A leucine flanked by two alanines sits on a helix of CueR, an HTH-type transcriptional regulator from Bacillus subtilis. The surface around it is our site, and our binder is an antibody Fv.

Target sequence: MVGRDIDGAETYRISELAALAGVTKRTVDYYTNLGLLTPARSCSNYRYYDENALKRLIFIVDCKKQRLALSDIKDRLENQFPSSAKLDDEIGNLALEIDHMNQNISGILHRFERLKPEDRDKLKSKLPPEKLAVFQSFMLLLS

Starting heavy and light chains: VH: QVQLVQSGAEVKKPGASVKVSCKAFGYTFTKDAIHWVRQAPGQGLEWVGWILPSSGITNYAQKFQGRVTMTRDTSISTAYMELSRLRSDDTAVYYCARVSLSIMAMDIWGQGTMVTVSS VL: DIQMTQSPSSVSASVGDRVTIACRASESIDDALNWYQQRPGKAPQLLIYAADNLESGVPSRFSGSGSGTDFTLTINSLQPEDFATYYCQQYLGLPWTFGGGTKLEIK

Co-folded model of the target and the binder:
């Protein structure tokens, strides 16, 4: 059953989102952990996705059909669907993505969501020096 | 009663386009997906794609990408499938079906629309 | 694409018989499989969803089983109205794909 959030927009459980895009739940989890998809907050602990997440997932799947690497897919996603930061989640989400990037490629590559400048200083103080150096280089490259 | 009622049979020439309508009755049109499936004479079933009536988001089988357009008008609870640059091998019965996203199955089908493409 | 292979392509049976139709996926689809019945000249109708769940209003003589790549539709105590073509269909991956169908003929 497709649910609705407070604004009346459609929401999807992970299994529904996966089926709509023709991928497995494991694939949806993978992209979520990479920060390419963001779950919508809900009234429960269940992970739900909104229509924006569905559009992003369909776009990712289309890019994979073109045999694009994940880094290229991420770049195209940001151009097609510029992300908006939610202040409430910004510090937590970026910290999580930095840890996940460390696991996936070189353990140095960082992914970050939206950060305020003052929150960057707090994040620097909590990161191992190795990760911070990679993060600083990546941020300078993107600016 | 829950049902999907499709537009009538069409005879078209190669190169033309056809637009099939699918009107929903007896349920909240924007709650579930509409899928399109076709069946060539004497053949099996072939998935064409889906549309979410609530948002208009679509997803098409690669085979039809660039030739198919699915739309809807929520004010009259009607979905549409348009297939362009018709060929003789597009001759088929075209069905719309409701998919309940909770079970991911086509639980309500339209009666079908025969589209014949001949010179 | 995930290919679905049905067997047999046709079967002839008597009223009261037990009939079994097989469906094999080219790769694991977990339980993401539906079964449809299509009577001549009619649209398909849903019988079984998610491998083994009976759709509302479908007689209990129909049952589904299987997971992974091998699935079975069983009709116990065949009735005259069961004369139709049966299709399996996977929904794990896009495009959604159907088996080639099994035509059930009543002797």

All structures and outcomes here are computed, and none has been tested at the bench. Numbering runs sequentially along each chain. Binder residues are marked heavy or light, and each mutant is compared with the parent, the best design so far.

## Heavy A33V + M104L

The starting antibody has no reliable placement on the target, so we cannot assign contacts to heavy A33 in CDR-H1 or heavy M104 in CDR-H3. Can you tell me what heavy A33V + M104L does to affinity?

Result: Raises it, by prediction, and this mutant becomes the parent. Heavy V33 grazes target L20, and heavy L104 rests against target A19. Both suit a nonpolar patch, though we cannot yet divide the credit.

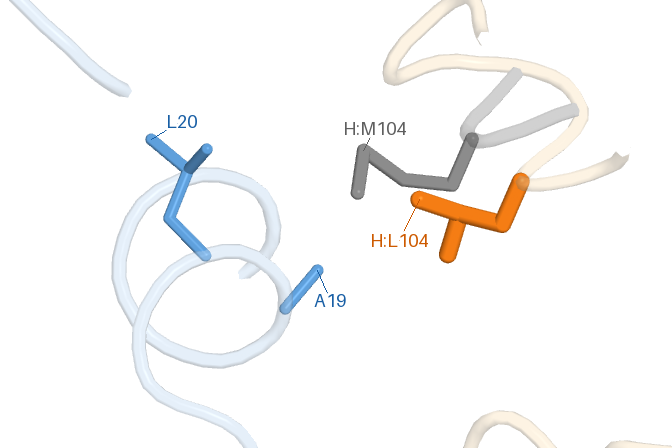
Heavy M104L beside target A19 and L20, with the old side chain gray, the new one orange and target residues blue. Each close-up shows one of several predicted models, with close polar atoms joined by dashes; a bond that most other predictions lack is treated as absent in the text.

## Heavy W50L + light L94Y

Heavy W50 in CDR-H2 lies against target L20 and I58 and hydrogen-bonds to the L20 backbone. Light L94 in CDR-L3 covers target A21 and G22. Your verdict on heavy W50L + light L94Y?

Result: Strongly detrimental in the model, which no longer settles on a placement. Leucine lacks tryptophan's broad ring and hydrogen-bond donor, while tyrosine may crowd its new site. Either could be responsible.

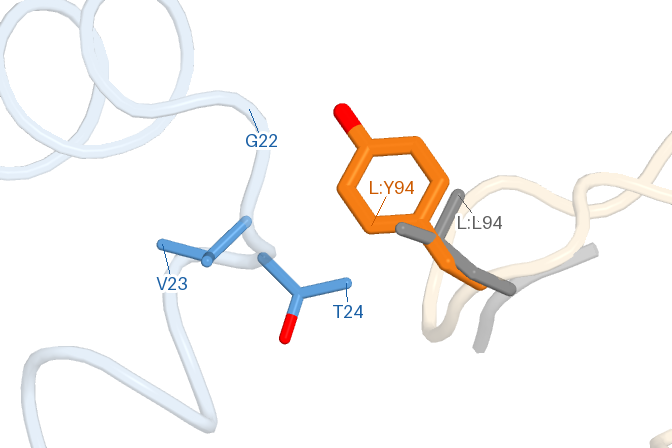
Light L94Y with target G22, V23 and T24, the parent overlaid on the mutant's pose.

## Heavy V33A + light G93S

Heavy V33 just reaches target L20, and light G93 in CDR-L3 brushes target G22. Is heavy V33A + light G93S likely to strengthen binding?

Result: No, it is predicted to weaken it greatly, and no dependable pose remains. Alanine may leave a gap, or serine may restrict a loop that needs glycine's flexibility.

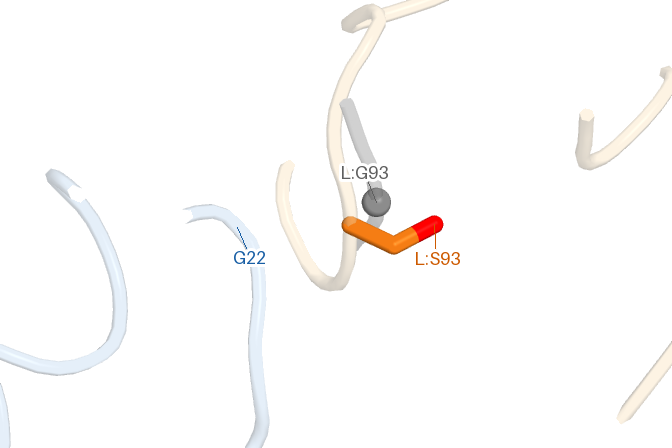
Light G93S beside target G22.

## Heavy L101P + L104R

In CDR-H3, heavy L101 leans on target E16 and L20, and heavy L104 on target A19. Would heavy L101P + L104R make a stronger or a weaker candidate?

Result: Much weaker, the prediction suggests, with no trustworthy contacts to inspect. Proline could distort the loop, and arginine brings charge to a nonpolar contact, but the pair does not separate these effects.

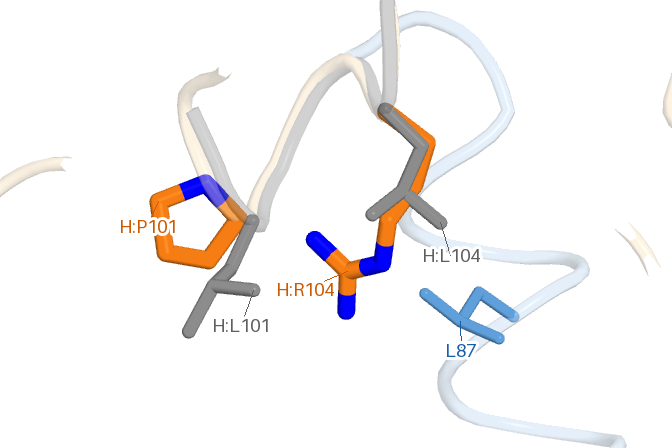
Heavy L101P + L104R with target L87, the parent overlaid on the mutant's pose.

## Heavy L52M + I57K

In CDR-H2, heavy L52 meets target L20, while heavy I57 lies along target E51, L54 and K55. Should we consider heavy L52M + I57K a downgrade from the parent?

Result: Yes, a large predicted downgrade, and the docking becomes uncertain. Lysine might seem a partner for target E51, but it would also face the nonpolar L54 and positive K55. Methionine's flexibility could cost something too.

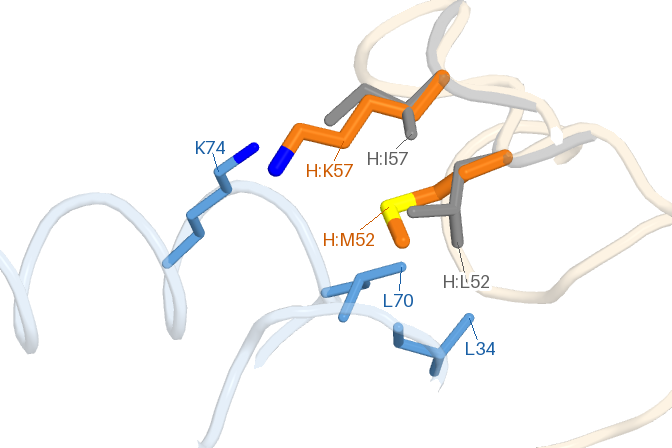
Heavy L52M + I57K with target L34, L70 and K74, the parent overlaid on the mutant's pose.

## Heavy L52F + L101Y

Heavy L52 and L101 both press against target L20, and the latter also meets target E16. What does heavy L52F + L101Y do to affinity?

Result: Lowers it sharply, by prediction, leaving no convincing placement. The space around target L20 may be too tight for one or both added rings.

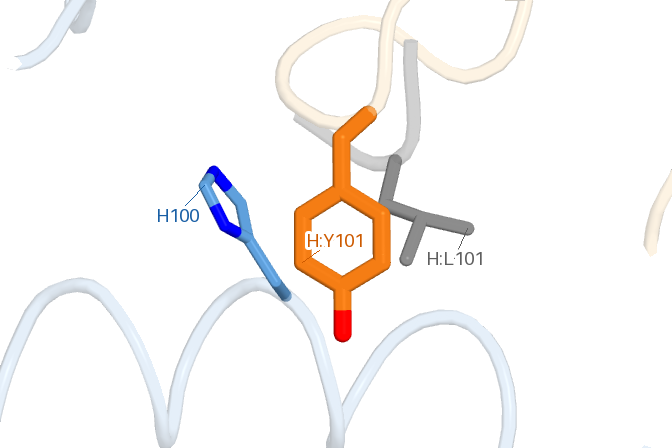
Heavy L101Y with target H100, the parent overlaid on the mutant's pose.

## Light G93S

Return to light G93 and its faint contact with target G22. What is the verdict on light G93S alone?

Result: Neutral in the model, so the parent stays. Serine brushes target G22 just as glycine does. The earlier loss with heavy V33A + light G93S therefore points toward removal of the valine.

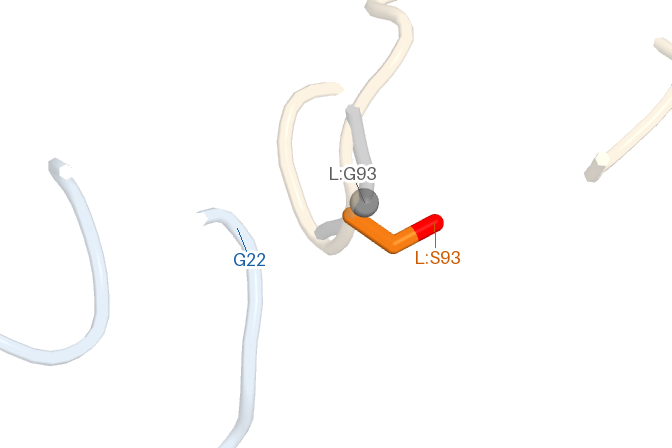
Light G93S beside target G22.

## Light L92E

Light L92 in CDR-L3 skims target G22 and V23. Is light L92E likely to strengthen binding?

Result: No, it is predicted to be about neutral, and we keep the parent. Glutamate makes glancing contact with target G22 and T24. This position probably lies at the rim, where a charge can stay in water.

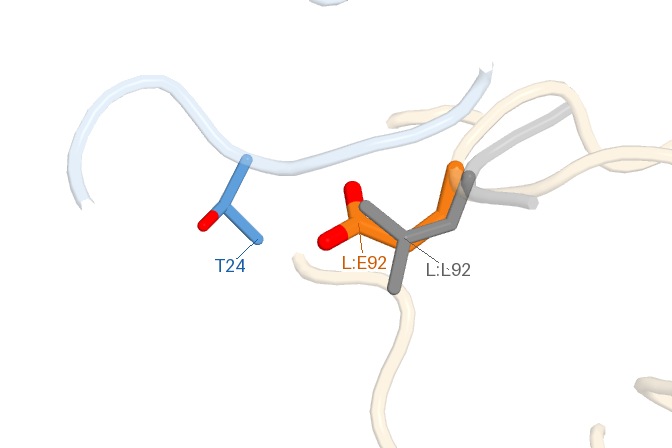
Light L92E beside target T24.

## Light L94Y

Light L94 sits against target A21 and G22, where the helix gives way to a loop. Would light L94Y alone be a stronger or a weaker candidate?

Result: Far weaker, as modelled, with no secure pose. Those small target residues may allow a close approach that leaves little room for a ring. This change could account for the loss with heavy W50L + light L94Y, so the effect of heavy W50L itself remains unknown.

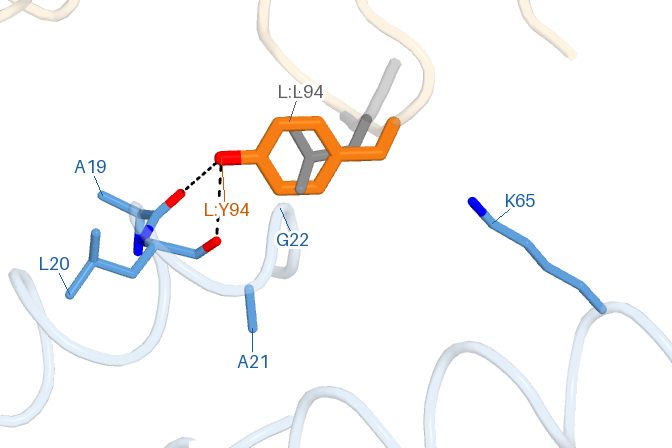
Light L94Y with target A19, L20, A21, G22 and K65.

## Heavy L104M

Heavy L104 rests on target A19, and heavy L104M restores the starting residue. Should we call that a downgrade?

Result: No, essentially a lateral move in the prediction, and the parent keeps leucine. Methionine also covers target A19, though heavy N59 loses its hydrogen bond to the target L20 backbone. This mutant differs from the start only by heavy A33V, so the valine earns the credit for the first gain. Its contact is so slight that it may act by supporting neighbouring side chains.

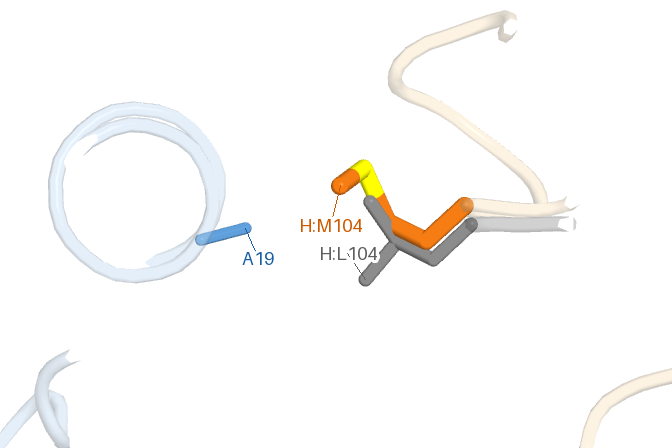
Heavy L104M beside target A19.

## Heavy N59F + L101I

Heavy N59 in CDR-H2 hydrogen-bonds to the backbone of target L20, and heavy L101 contacts target E16 and L20. Tell me, what does heavy N59F + L101I do to affinity?

Result: Lowers it greatly in the model, and the pose becomes unreliable. Phenylalanine cannot make that hydrogen bond, but we have just seen the bond lost at little cost. The ring's bulk or isoleucine's different branching may matter more.

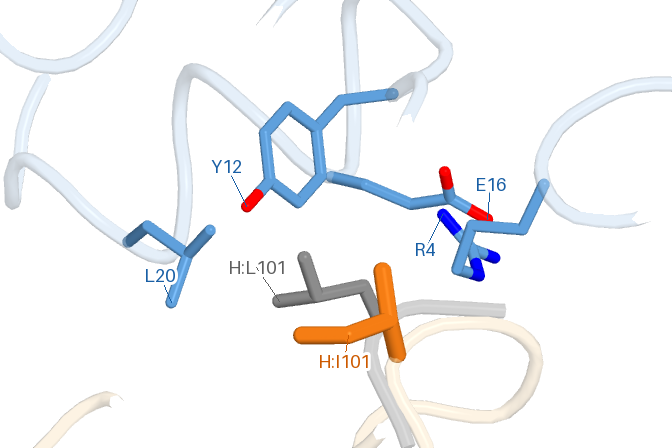
Heavy L101I with target R4, Y12, E16 and L20, the parent overlaid on the mutant's pose.

## Light L94H

Consider light L94 again, lying over target A21 and G22. Your verdict on light L94H?

Result: Detrimental by prediction, though less so than tyrosine, and again without a clear placement. Both replacements are flat rings with polar groups, which suggests that this spot prefers leucine's aliphatic shape.

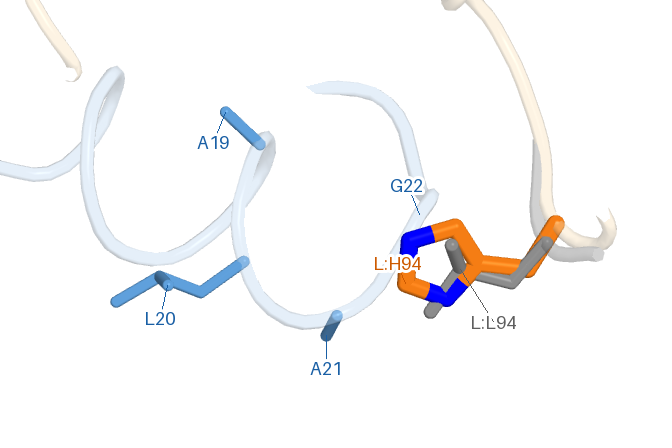
Light L94H with target A19, L20, A21 and G22.

## Heavy F29S

Heavy F29 in CDR-H1 makes no consistent contact with the target. Is heavy F29S likely to strengthen binding?

Result: Yes, the predicted gain is large, and this mutant becomes the parent. Serine makes no consistent contact either, but its neighbours gain some. Heavy T30 hydrogen-bonds to target E10, while heavy K31 hydrogen-bonds to the target T11 backbone and forms a salt bridge with target E16. Phenylalanine here usually anchors the loop in the antibody's core, so removing it may let the loop shift toward the target.

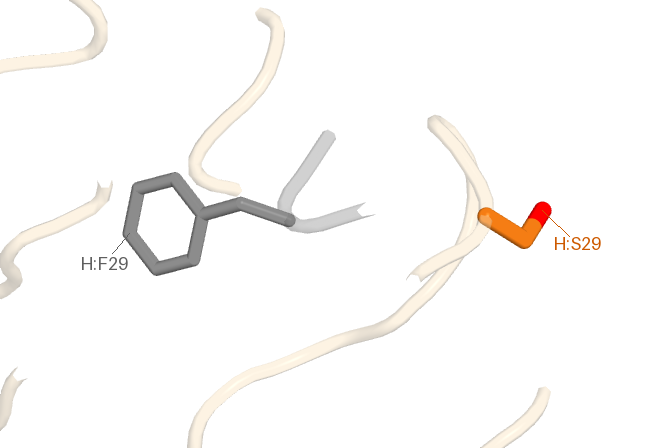
Heavy F29S, the parent overlaid on the mutant's pose, with no target residue near enough to draw.

## Heavy T30L

Heavy T30 now hydrogen-bonds to target E10. Would heavy T30L give a stronger or a weaker candidate?

Result: Neither, as it seems equivalent in the model, and threonine stays. Leucine lies against target E10 without the hydrogen bond. Heavy K31 gains packing against target E16, while heavy N59 loses its bond to the target L20 backbone. The gains and losses may roughly cancel.

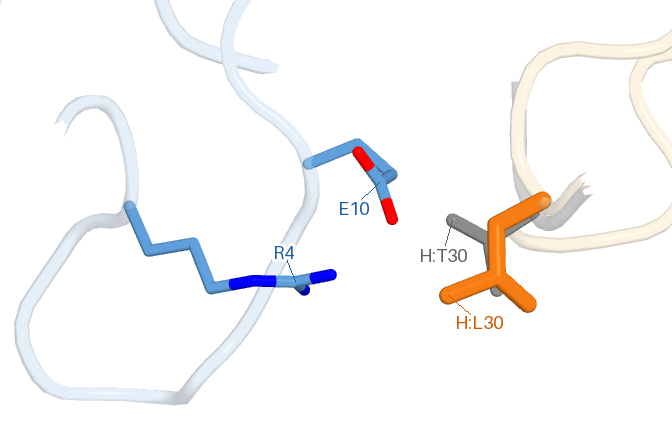
Heavy T30L with target R4 and E10.

## Heavy V33E

Heavy V33 has only a slight contact with target L20. Should heavy V33E be considered a downgrade?

Result: Yes, a severe one by prediction, with no credible pose left. Glutamate probably buries an unpaired charge in nonpolar surroundings. If alanine underfills this space and glutamate is too polar for it, we can see why valine would suit.

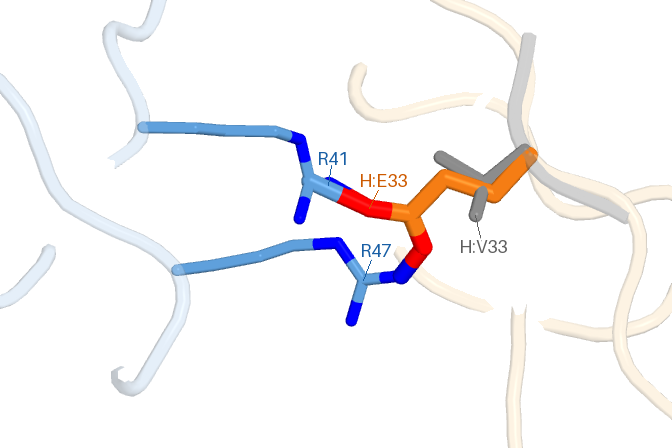
Heavy V33E with target R41 and R47, the parent overlaid on the mutant's pose.

## Heavy D107E

Heavy D107 in CDR-H3 has no lasting contact with the target. What does heavy D107E do to affinity?

Result: Raises it slightly, by prediction, and the change is carried forward. Glutamate keeps the charge, adds a methylene and likewise finds no regular partner on the target. The contacts do not explain this small gain.

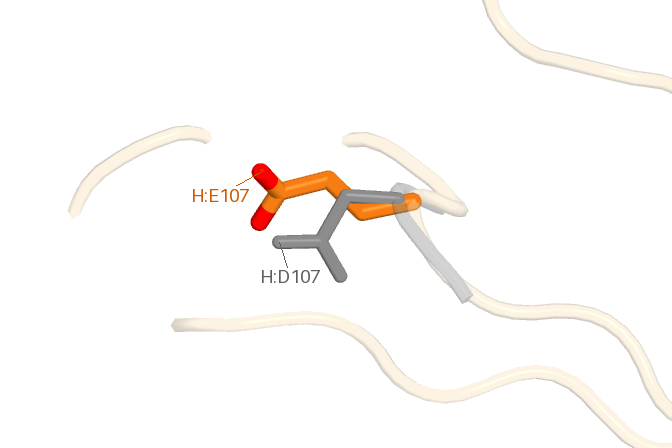
Heavy D107E, with no target residue near enough to draw.

## What does this target want?

The best design carries heavy F29S + A33V + M104L + D107E. It is predicted to be far better than the start, with moderate confidence in the modelled interface.

Final heavy and light chains: VH: QVQLVQSGAEVKKPGASVKVSCKAFGYTSTKDVIHWVRQAPGQGLEWVGWILPSSGITNYAQKFQGRVTMTRDTSISTAYMELSRLRSDDTAVYYCARVSLSILAMEIWGQGTMVTVSS VL: DIQMTQSPSSVSASVGDRVTIACRASESIDDALNWYQQRPGKAPQLLIYAADNLESGVPSRFSGSGSGTDFTLTINSLQPEDFATYYCQQYLGLPWTFGGGTKLEIK

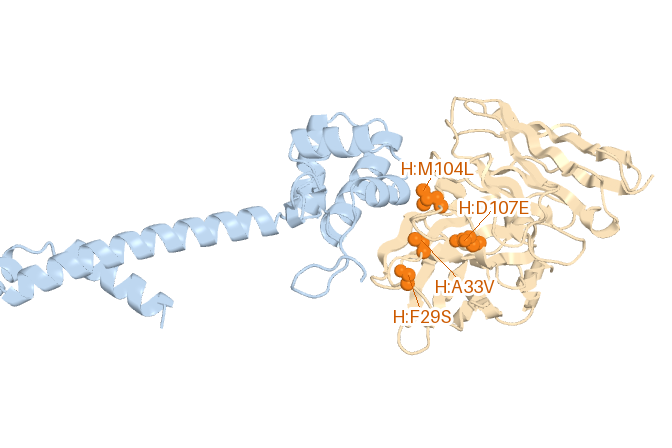
The whole final complex, with the target pale blue, the binder pale orange and side chains that differ from the start as orange spheres.

The predictions favor a close nonpolar fit around target L20. Heavy W50, L52 and L101 surround its side chain, while heavy W50 and N59 hydrogen-bond to its backbone. Heavy I57 extends the interface over target E51, L54 and K55, with heavy S55 also meeting E51. Changes at heavy 50, 52, 57, 59 and 101 come only in pairs, all unfavorable, so their individual requirements remain uncertain.

The evidence is more direct for valine at heavy 33, leucine at light 94 over target A21 and G22, and either leucine or methionine at heavy 104 over target A19. Toward target E10, T11 and E16, the predictions favor serine over phenylalanine at heavy 29, apparently letting heavy K31 form its salt bridge and either threonine or leucine at heavy 30 reach the target. Glutamate is slightly preferred at heavy 107, and light 92 and 93 tolerate the polar replacements tried.

The models argue against a negative charge at heavy 33 and polar rings at light 94, and, more tentatively, against added bulk or charge among the nonpolar contacts around target L20.